The target was a PH domain-containing protein from a Saprospiraceae bacterium.

Target sequence: MGDNLFPEYSEQFLEDADHEKKWLAIIQQRVEELLEKDPGLLFSHLYRLDVEESILQSILKNVSANQLPTAISEEIWKRQKARIMSRKNNPQGWILDSDF

Starting minibinder sequence: QEEEEREEEQAEYEAELREAREERRELARIIRQRYREERAEYEGNEDDPEVREALRRIRREYRRELREAFKEVLVLEAPVVYLAARLAQ

The predicted pose of the binder on its target:
Amino acid sequence: MGDNLFPEYSEQFLEDADHEKKWLAIIQQRVEELLEKDPGLLFSHLYRLDVEESILQSILKNVSANQLPTAISEEIWKRQKARIMSRKNNPQGWILDSDF
Amino acid sequence: QEEEEREEEQAEYEAELREAREERRELARIIRQRYREERAEYEGNEDDPEVREALRRIRREYRRELREAFKEVLVLEAPVVYLAARLAQ
Repeated sequence: MGDNLFPEYSEQFLEDADHEKKWLAIIQQRVEELLEKDPGLLFSHLYRLDVEESILQSILKNVSANQLPTAISEEIWKRQKARIMSRKNNPQGWILDSDF
Repeated sequence: QEEEEREEEQAEYEAELREAREERRELARIIRQRYREERAEYEGNEDDPEVREALRRIRREYRRELREAFKEVLVLEAPVVYLAARLAQ
């Protein structure tokens, strides 16, 4: 039943500009397809990714048609990066040990 | 009276969205048909790099036209979809 609309970014490639660029290109292509074919599905997935409604509204109202897929893709990337950073930052009880 | 005003505002929003969706469907049909016709001029010549570049430009403009034509309905649809997704959660 899972929907694999947007591939997850692999944590091991964090800070890898070439891999990030390739991933963003894939996401942008999928966003372009969904804006063409099924914008409602795109929006429901943006909701599940925790893209705030106010941010989506601002993009839809203010961003040009030419840049719309790029703006949405960058928000998807921001949410993916936040998820990766949340997993790496284990805030409670975690103490970094500089010794072995 | 406040309830009656709220119900009237809801009905107006729903009517606006219904009209925008109908317009989107009609515009999409027209834009997609023109795209198919423009592309057809280059059928059989795809080995030529200049033809491939022209086809890329035609597709890029077609997608831009759809996004421009859909902008109003996208603005109206986003809050509805977000509400539905929240309620299904």

Every structure and change in binding described here was predicted, not measured.

## Variant 1

Together, p.Arg24Lys, p.Arg67Leu and p.Ala85Met gave a predicted gain, and the variant became the current lead. On the binder's second helix, Leu67 gave up arginine's hydrogen bond to the target's Ala65 backbone, but kept Pro69 and added Leu35. Further along, Met85 reached the target's Ser44 and Arg48, where alanine had met only Tyr47. Lys24, on the first helix, made no lasting contact, so the broader packing was the likelier source of the gain.

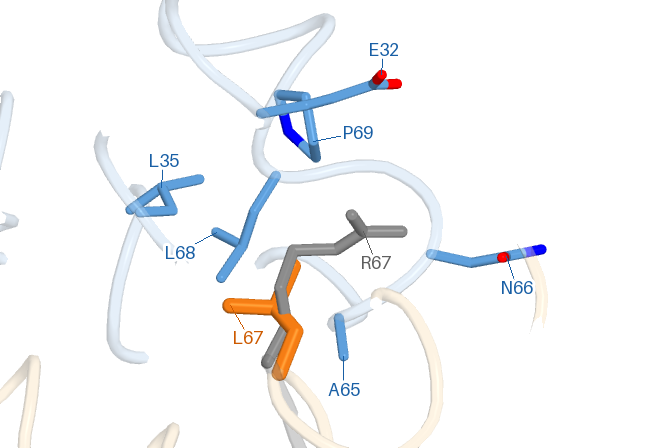
The p.Arg67Leu edit, with the old side chain gray, the new one orange, and target residues including Leu35, Ala65 and Pro69 blue. In every panel, a dashed line is a polar contact in that particular model; the discussion ignores those that don't recur across predictions.

## Variant 2

With p.Leu74Ile, p.Glu77Asp and p.Tyr82Trp, all on the second helix, predicted affinity fell sharply. Trp82 touched more of the target, adding Phe43 and Leu46, but lacked tyrosine's hydrogen bonds to the Tyr47 and Val51 backbones. The shorter Asp77 lost target Pro39, while Ile74 kept leucine's partners. Altered side-chain shapes may have fitted poorly, though the contacts hardly explained so large a fall.

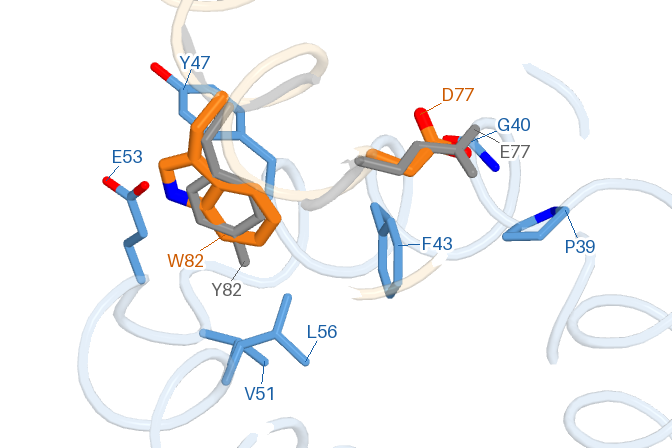
The p.Tyr82Trp and p.Glu77Asp edits, with target Pro39, Phe43, Tyr47 and Val51.

## Variant 3

The edits p.Arg63His, p.Leu74Glu and p.Ala78Gln were predicted to be highly damaging, and the binder could not be placed reliably. In the current lead, Arg63 formed a salt bridge with target Glu36, while Leu74 and Ala78 both rested against target Phe43. Putting charged or polar groups on that hydrophobic surface was plausibly costly.

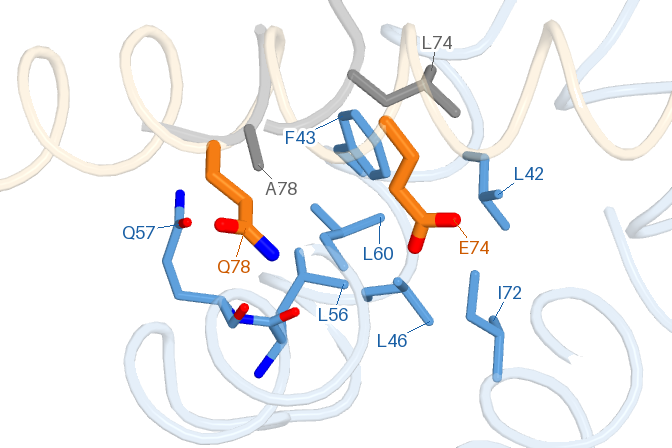
The p.Leu74Glu and p.Ala78Gln edits overlaid on the current lead's pose, with target Phe43, Leu56 and Leu60.

## Variant 4

A binder carrying p.Leu67Gly, p.Leu74Val and p.Tyr82Phe was less likely to bind, by the model. Gly67 lost the target's Leu35 and Pro69, and Val74 lost Leu35 and Pro39, keeping only Phe43. The binder's Phe82 exchanged hydrogen bonds for wider packing. Trimming both leucines was the probable cost, and glycine also tends to destabilize helices.

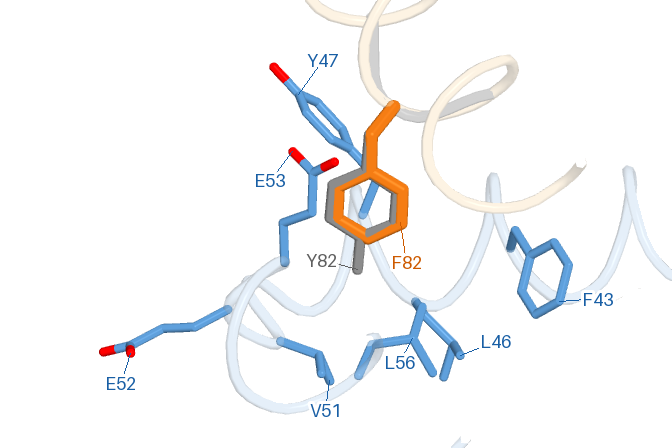
The p.Tyr82Phe edit, with target Phe43, Leu46, Tyr47 and Leu56.

## Variant 5

Combining p.Leu74Ile, p.Val81Glu and p.Tyr82Pro brought a large predicted loss, with no dependable model of the complex. Val81 had lain against the target's Phe43 and Ser44, where a charge may have been unwelcome. Proline removed the binder's aromatic ring at 82 and, lacking a backbone hydrogen-bond donor, could also have disrupted the helix.

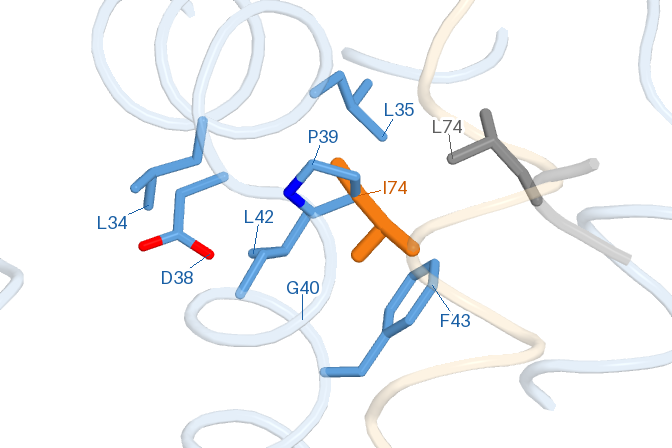
The p.Leu74Ile edit overlaid on the current lead's pose, with target Leu35, Pro39 and Phe43.

## Variant 6

Predicted affinity fell with p.Glu77Met, p.Ala78Phe and p.Tyr82Leu. Phe78 spread onto the target's Glu53, Gln57 and Leu60, but Leu82 lost target Leu56 and tyrosine's hydrogen bonds. Met77 could not bond to the target's Gly40 backbone. Extra bulk at binder position 78 apparently did not replace the ring one turn away.

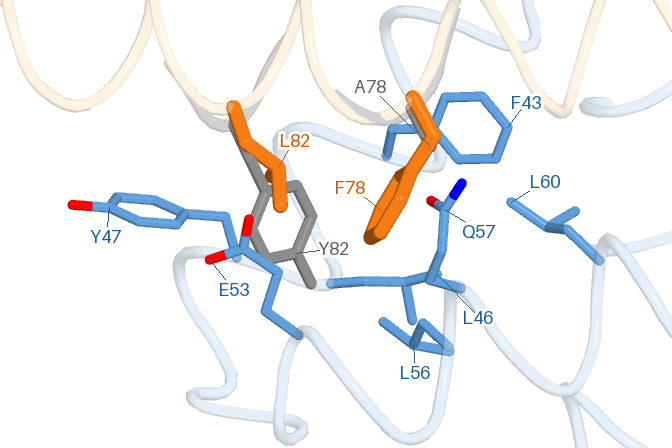
The p.Tyr82Leu and p.Ala78Phe edits, with target Phe43, Tyr47, Leu56 and Leu60.

## Variant 7

The edits p.Glu68Arg, p.Lys71Arg and p.Gln89Glu were predicted to be tolerated, leaving the current lead in place. Arg71 hydrogen-bonded to the target backbone at Leu60 and Lys61 as well as lysine's partner, Val63. Arg68 only grazed target Ala65, where glutamate had packed, and Glu89, at the binder's tail, kept the bond to target Tyr47. The added bonds brought no net benefit in this combination.

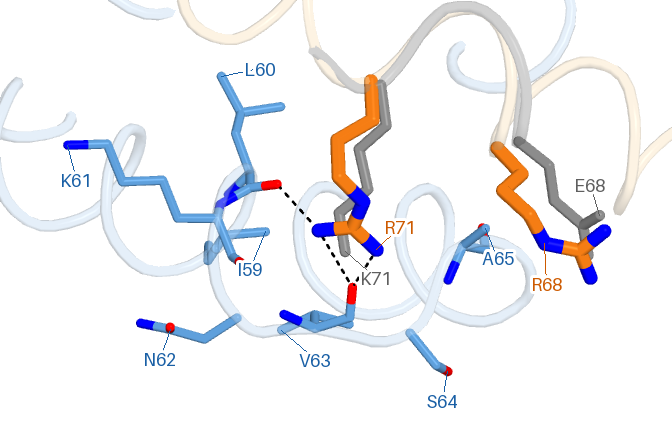
The p.Lys71Arg and p.Glu68Arg edits, with target Leu60, Lys61, Val63 and Ala65.

## Variant 8

Predicted binding held about level with p.Pro79Asp, p.Tyr82Phe and p.Met85Leu, and none was kept. Asp79 bonded to target Gln57 but sat near the like charge of Glu53, while Leu85 lost target Arg48. Phe82 still packed against the target's Tyr47, Glu53 and Leu56 and added Phe43, suggesting that the ring mattered more than tyrosine's hydroxyl.

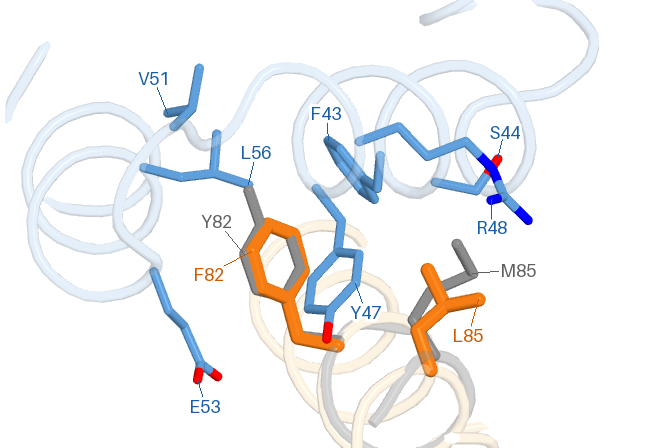
The p.Tyr82Phe and p.Met85Leu edits, with target Phe43, Tyr47, Arg48 and Leu56.

## Variant 9

After p.Val75Ile, p.Glu77Met and p.Met85Leu, the binder was about as likely to bind, by the model, so the current lead stayed. Ile75 reproduced valine's contacts with the target's Gln57, Leu60 and Lys61. Met77 covered target Pro39 and Phe43 without the Gly40 bond, and Leu85 again missed target Arg48. Neither lost contact seemed essential.

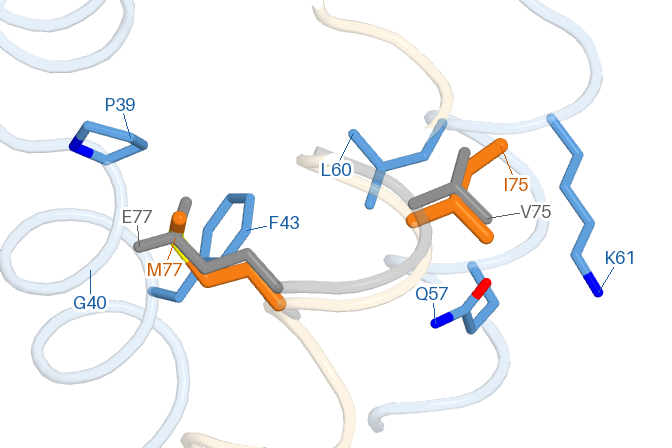
The p.Val75Ile and p.Glu77Met edits, with target Pro39, Phe43, Leu60 and Lys61.

## Variant 10

The set p.Glu68Val, p.Tyr82His and p.Gln89Ile produced a predicted loss. His82, smaller and more polar than tyrosine, lost target Leu56 and the backbone bonds. Val68 still met target Ala65, and Ile89 swapped a hydrogen bond to target Tyr47 for packing. Poorer hydrophobic coverage at 82 may have contributed, although the binder's Arg63 and Glu77 also lost contacts.

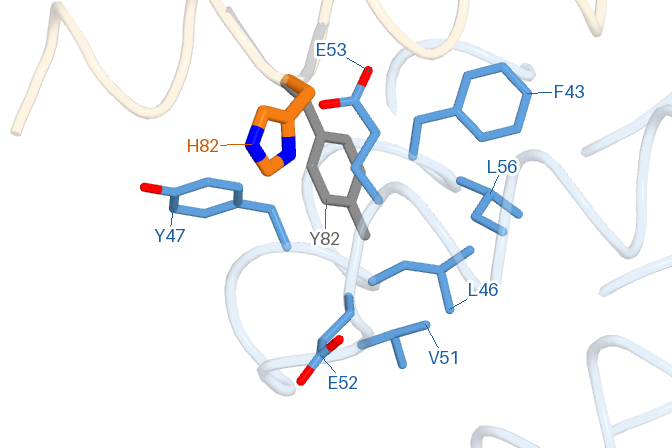
The p.Tyr82His edit, with target Tyr47, Val51, Glu53 and Leu56.

## Variant 11

Introducing p.Arg64Phe, p.Leu74Arg and p.Tyr82Ile made binding far less likely, by the model. Arg74 brought a charge beside the target's Pro39 and Phe43 and lost Leu35. Ile82 lost the backbone bonds and, like leucine and histidine before it, fell short of target Leu56. These changes probably outweighed Phe64's new packing against the target's Ala65, Asn66 and Pro69.

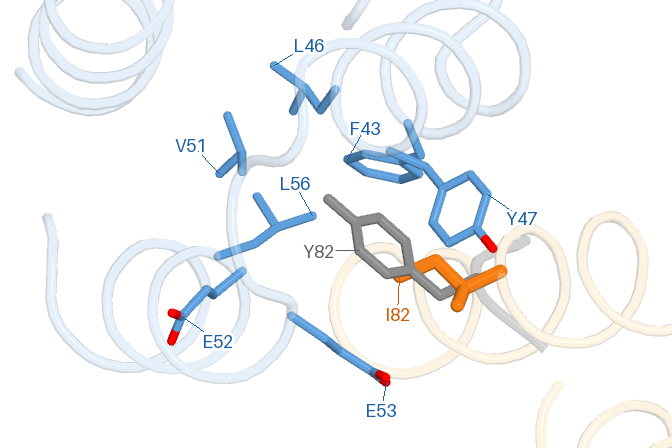
The p.Tyr82Ile edit, with target Phe43, Tyr47, Glu53 and Leu56.

## Variant 12

With p.Arg63Leu, p.Arg64Ala and p.Lys71Arg, predicted affinity rose, and this variant became the current lead. Leu63 traded a salt bridge with target Glu36 for packing against Glu32. Ala64 settled against target Asn66, which arginine had only brushed. Arg71, with more hydrogen-bond donors than lysine, engaged the target backbone at Leu60 as well as Val63. That edit had also appeared in variant 7 without a gain, so the changes at 63 and 64 may have mattered, though none was tested alone.

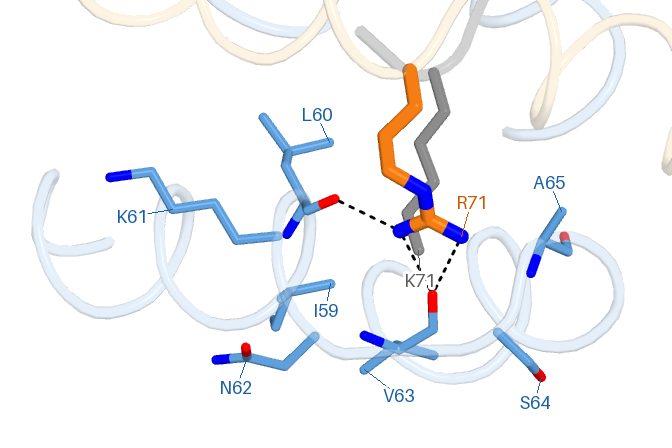
The p.Lys71Arg edit, with target Leu60, Lys61 and Val63.

## Variant 13

The edits p.Leu67Val, p.Glu77Tyr and p.Met85Val were predicted to be damaging. Val67 touched the target's Ala65 and Leu68 but lost Leu35 and Pro69, and Val85 lost target Arg48. Tyr77 lay against target Gly40 without bonding to it. Valine's short reach and modest helix preference offered one explanation, and the binder's Leu74, Arg86 and Gln89 shed contacts too.

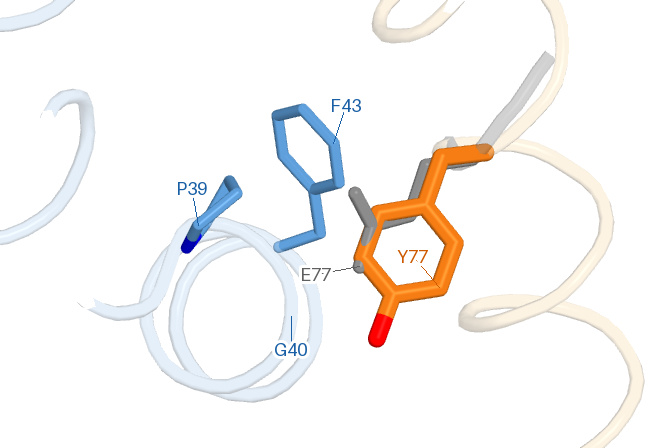
The p.Glu77Tyr edit, with target Pro39, Gly40 and Phe43.

## Variant 14

Making p.Glu8Arg, p.Gln33Glu and p.Met85Leu left predicted affinity essentially unchanged, and the edits were dropped. Binder positions 8 and 33, on the first helix, had no stable contact before or after. Leu85 kept the target's Ser44 and Tyr47, again suggesting that reaching Arg48 was optional.

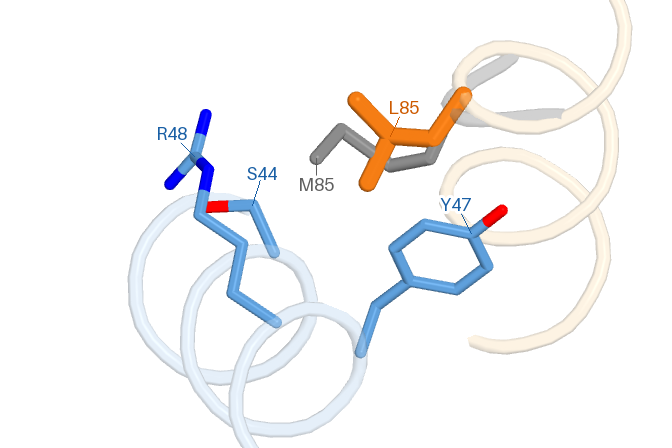
The p.Met85Leu edit, with target Ser44, Tyr47 and Arg48.

## Variant 15

The combination of p.Ala64Lys, p.Val75Phe and p.Glu77Arg caused a steep predicted loss and left the binding arrangement uncertain. Val75 had fitted against the target's Leu60 and Lys61, and Glu77 had bonded to its Gly40 backbone. Crowding by phenylalanine or the charge reversal could have been responsible, but there were no reliable new contacts to judge from.

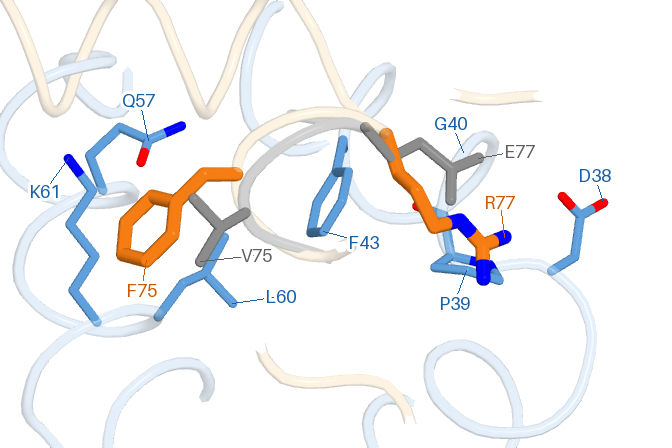
The p.Glu77Arg and p.Val75Phe edits overlaid on the current lead's pose, with target Gly40, Phe43, Leu60 and Lys61.

## Variant 16

Together, p.Arg59Phe, p.Pro79Gly and p.Tyr82Phe were predicted to be tolerated, without displacing the current lead. Phe59 exchanged a salt bridge with target Glu36 for packing against Glu32, and Gly79 remained as peripheral as proline. Phe82 once more retained target Leu56 and added Phe43 and Leu46, perhaps offsetting its missing hydrogen bonds.

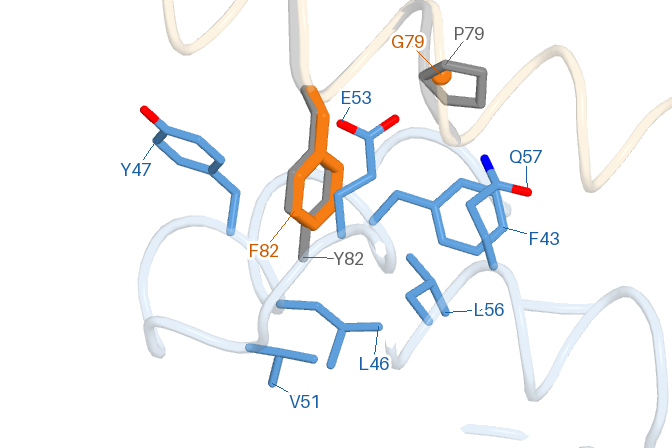
The p.Tyr82Phe and p.Pro79Gly edits, with target Phe43, Tyr47, Leu56 and Gln57.

## Variant 17

With p.Leu67Ile, p.Ala78Glu and p.Gln89Asp, the binder was less likely to bind, by the model. Glu78 bonded to target Gln57 but came close to the negative Glu53, and the binder's Tyr82 lost its backbone bonds and its hold on target Leu56. Repulsion and crowding may have unseated that ring. Ile67 also lost target Leu35, and Asp89 let go of target Tyr47.

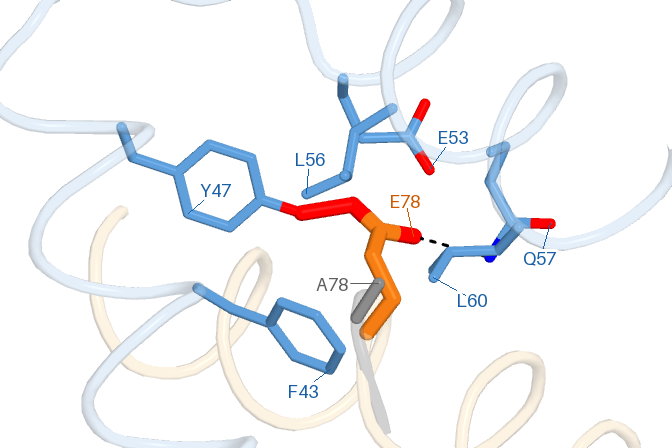
The p.Ala78Glu edit, with target Phe43, Glu53, Leu56 and Gln57.

## The resulting design

Variant 12 was the best overall, with a large predicted gain over the start. It carried p.Arg24Lys, p.Arg63Leu, p.Arg64Ala, p.Arg67Leu, p.Lys71Arg and p.Ala85Met.

Final sequence: QEEEEREEEQAEYEAELREAREEKRELARIIRQRYREERAEYEGNEDDPEVREALRRIRREYLAELLEAFREVLVLEAPVVYLAMRLAQ

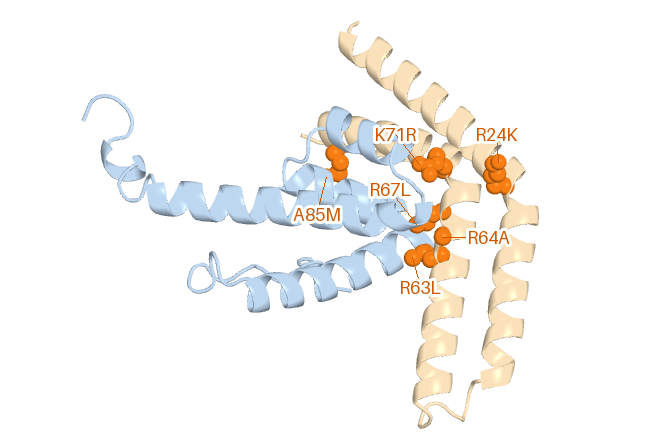
The final complex, with the target pale blue, the binder pale orange and side chains that differ from the start as orange spheres.

## What this target wants

The predictions favored a helix laying hydrophobic side chains across the target's Leu35, Pro39, Phe43, Tyr47 and Leu56. Because edits came in groups, individual preferences remain inferences. At the center, the binder did best with leucine at 74, valine or isoleucine at 75, alanine at 78, valine at 81, and tyrosine or phenylalanine at 82. On the flanks, the predictions favored leucine at 67 and methionine or leucine at 85, along with Leu63, Ala64 and a backbone-binding Arg71 as a set. Binder position 77 accepted glutamate or methionine.

The changes to avoid, by the model, were charges at binder positions 74, 78 or 81, extra bulk at 78 or a ring at 75, shorter or beta-branched replacements for the leucines at 67 and 74, and side chains at 82 unlike tyrosine in size and shape.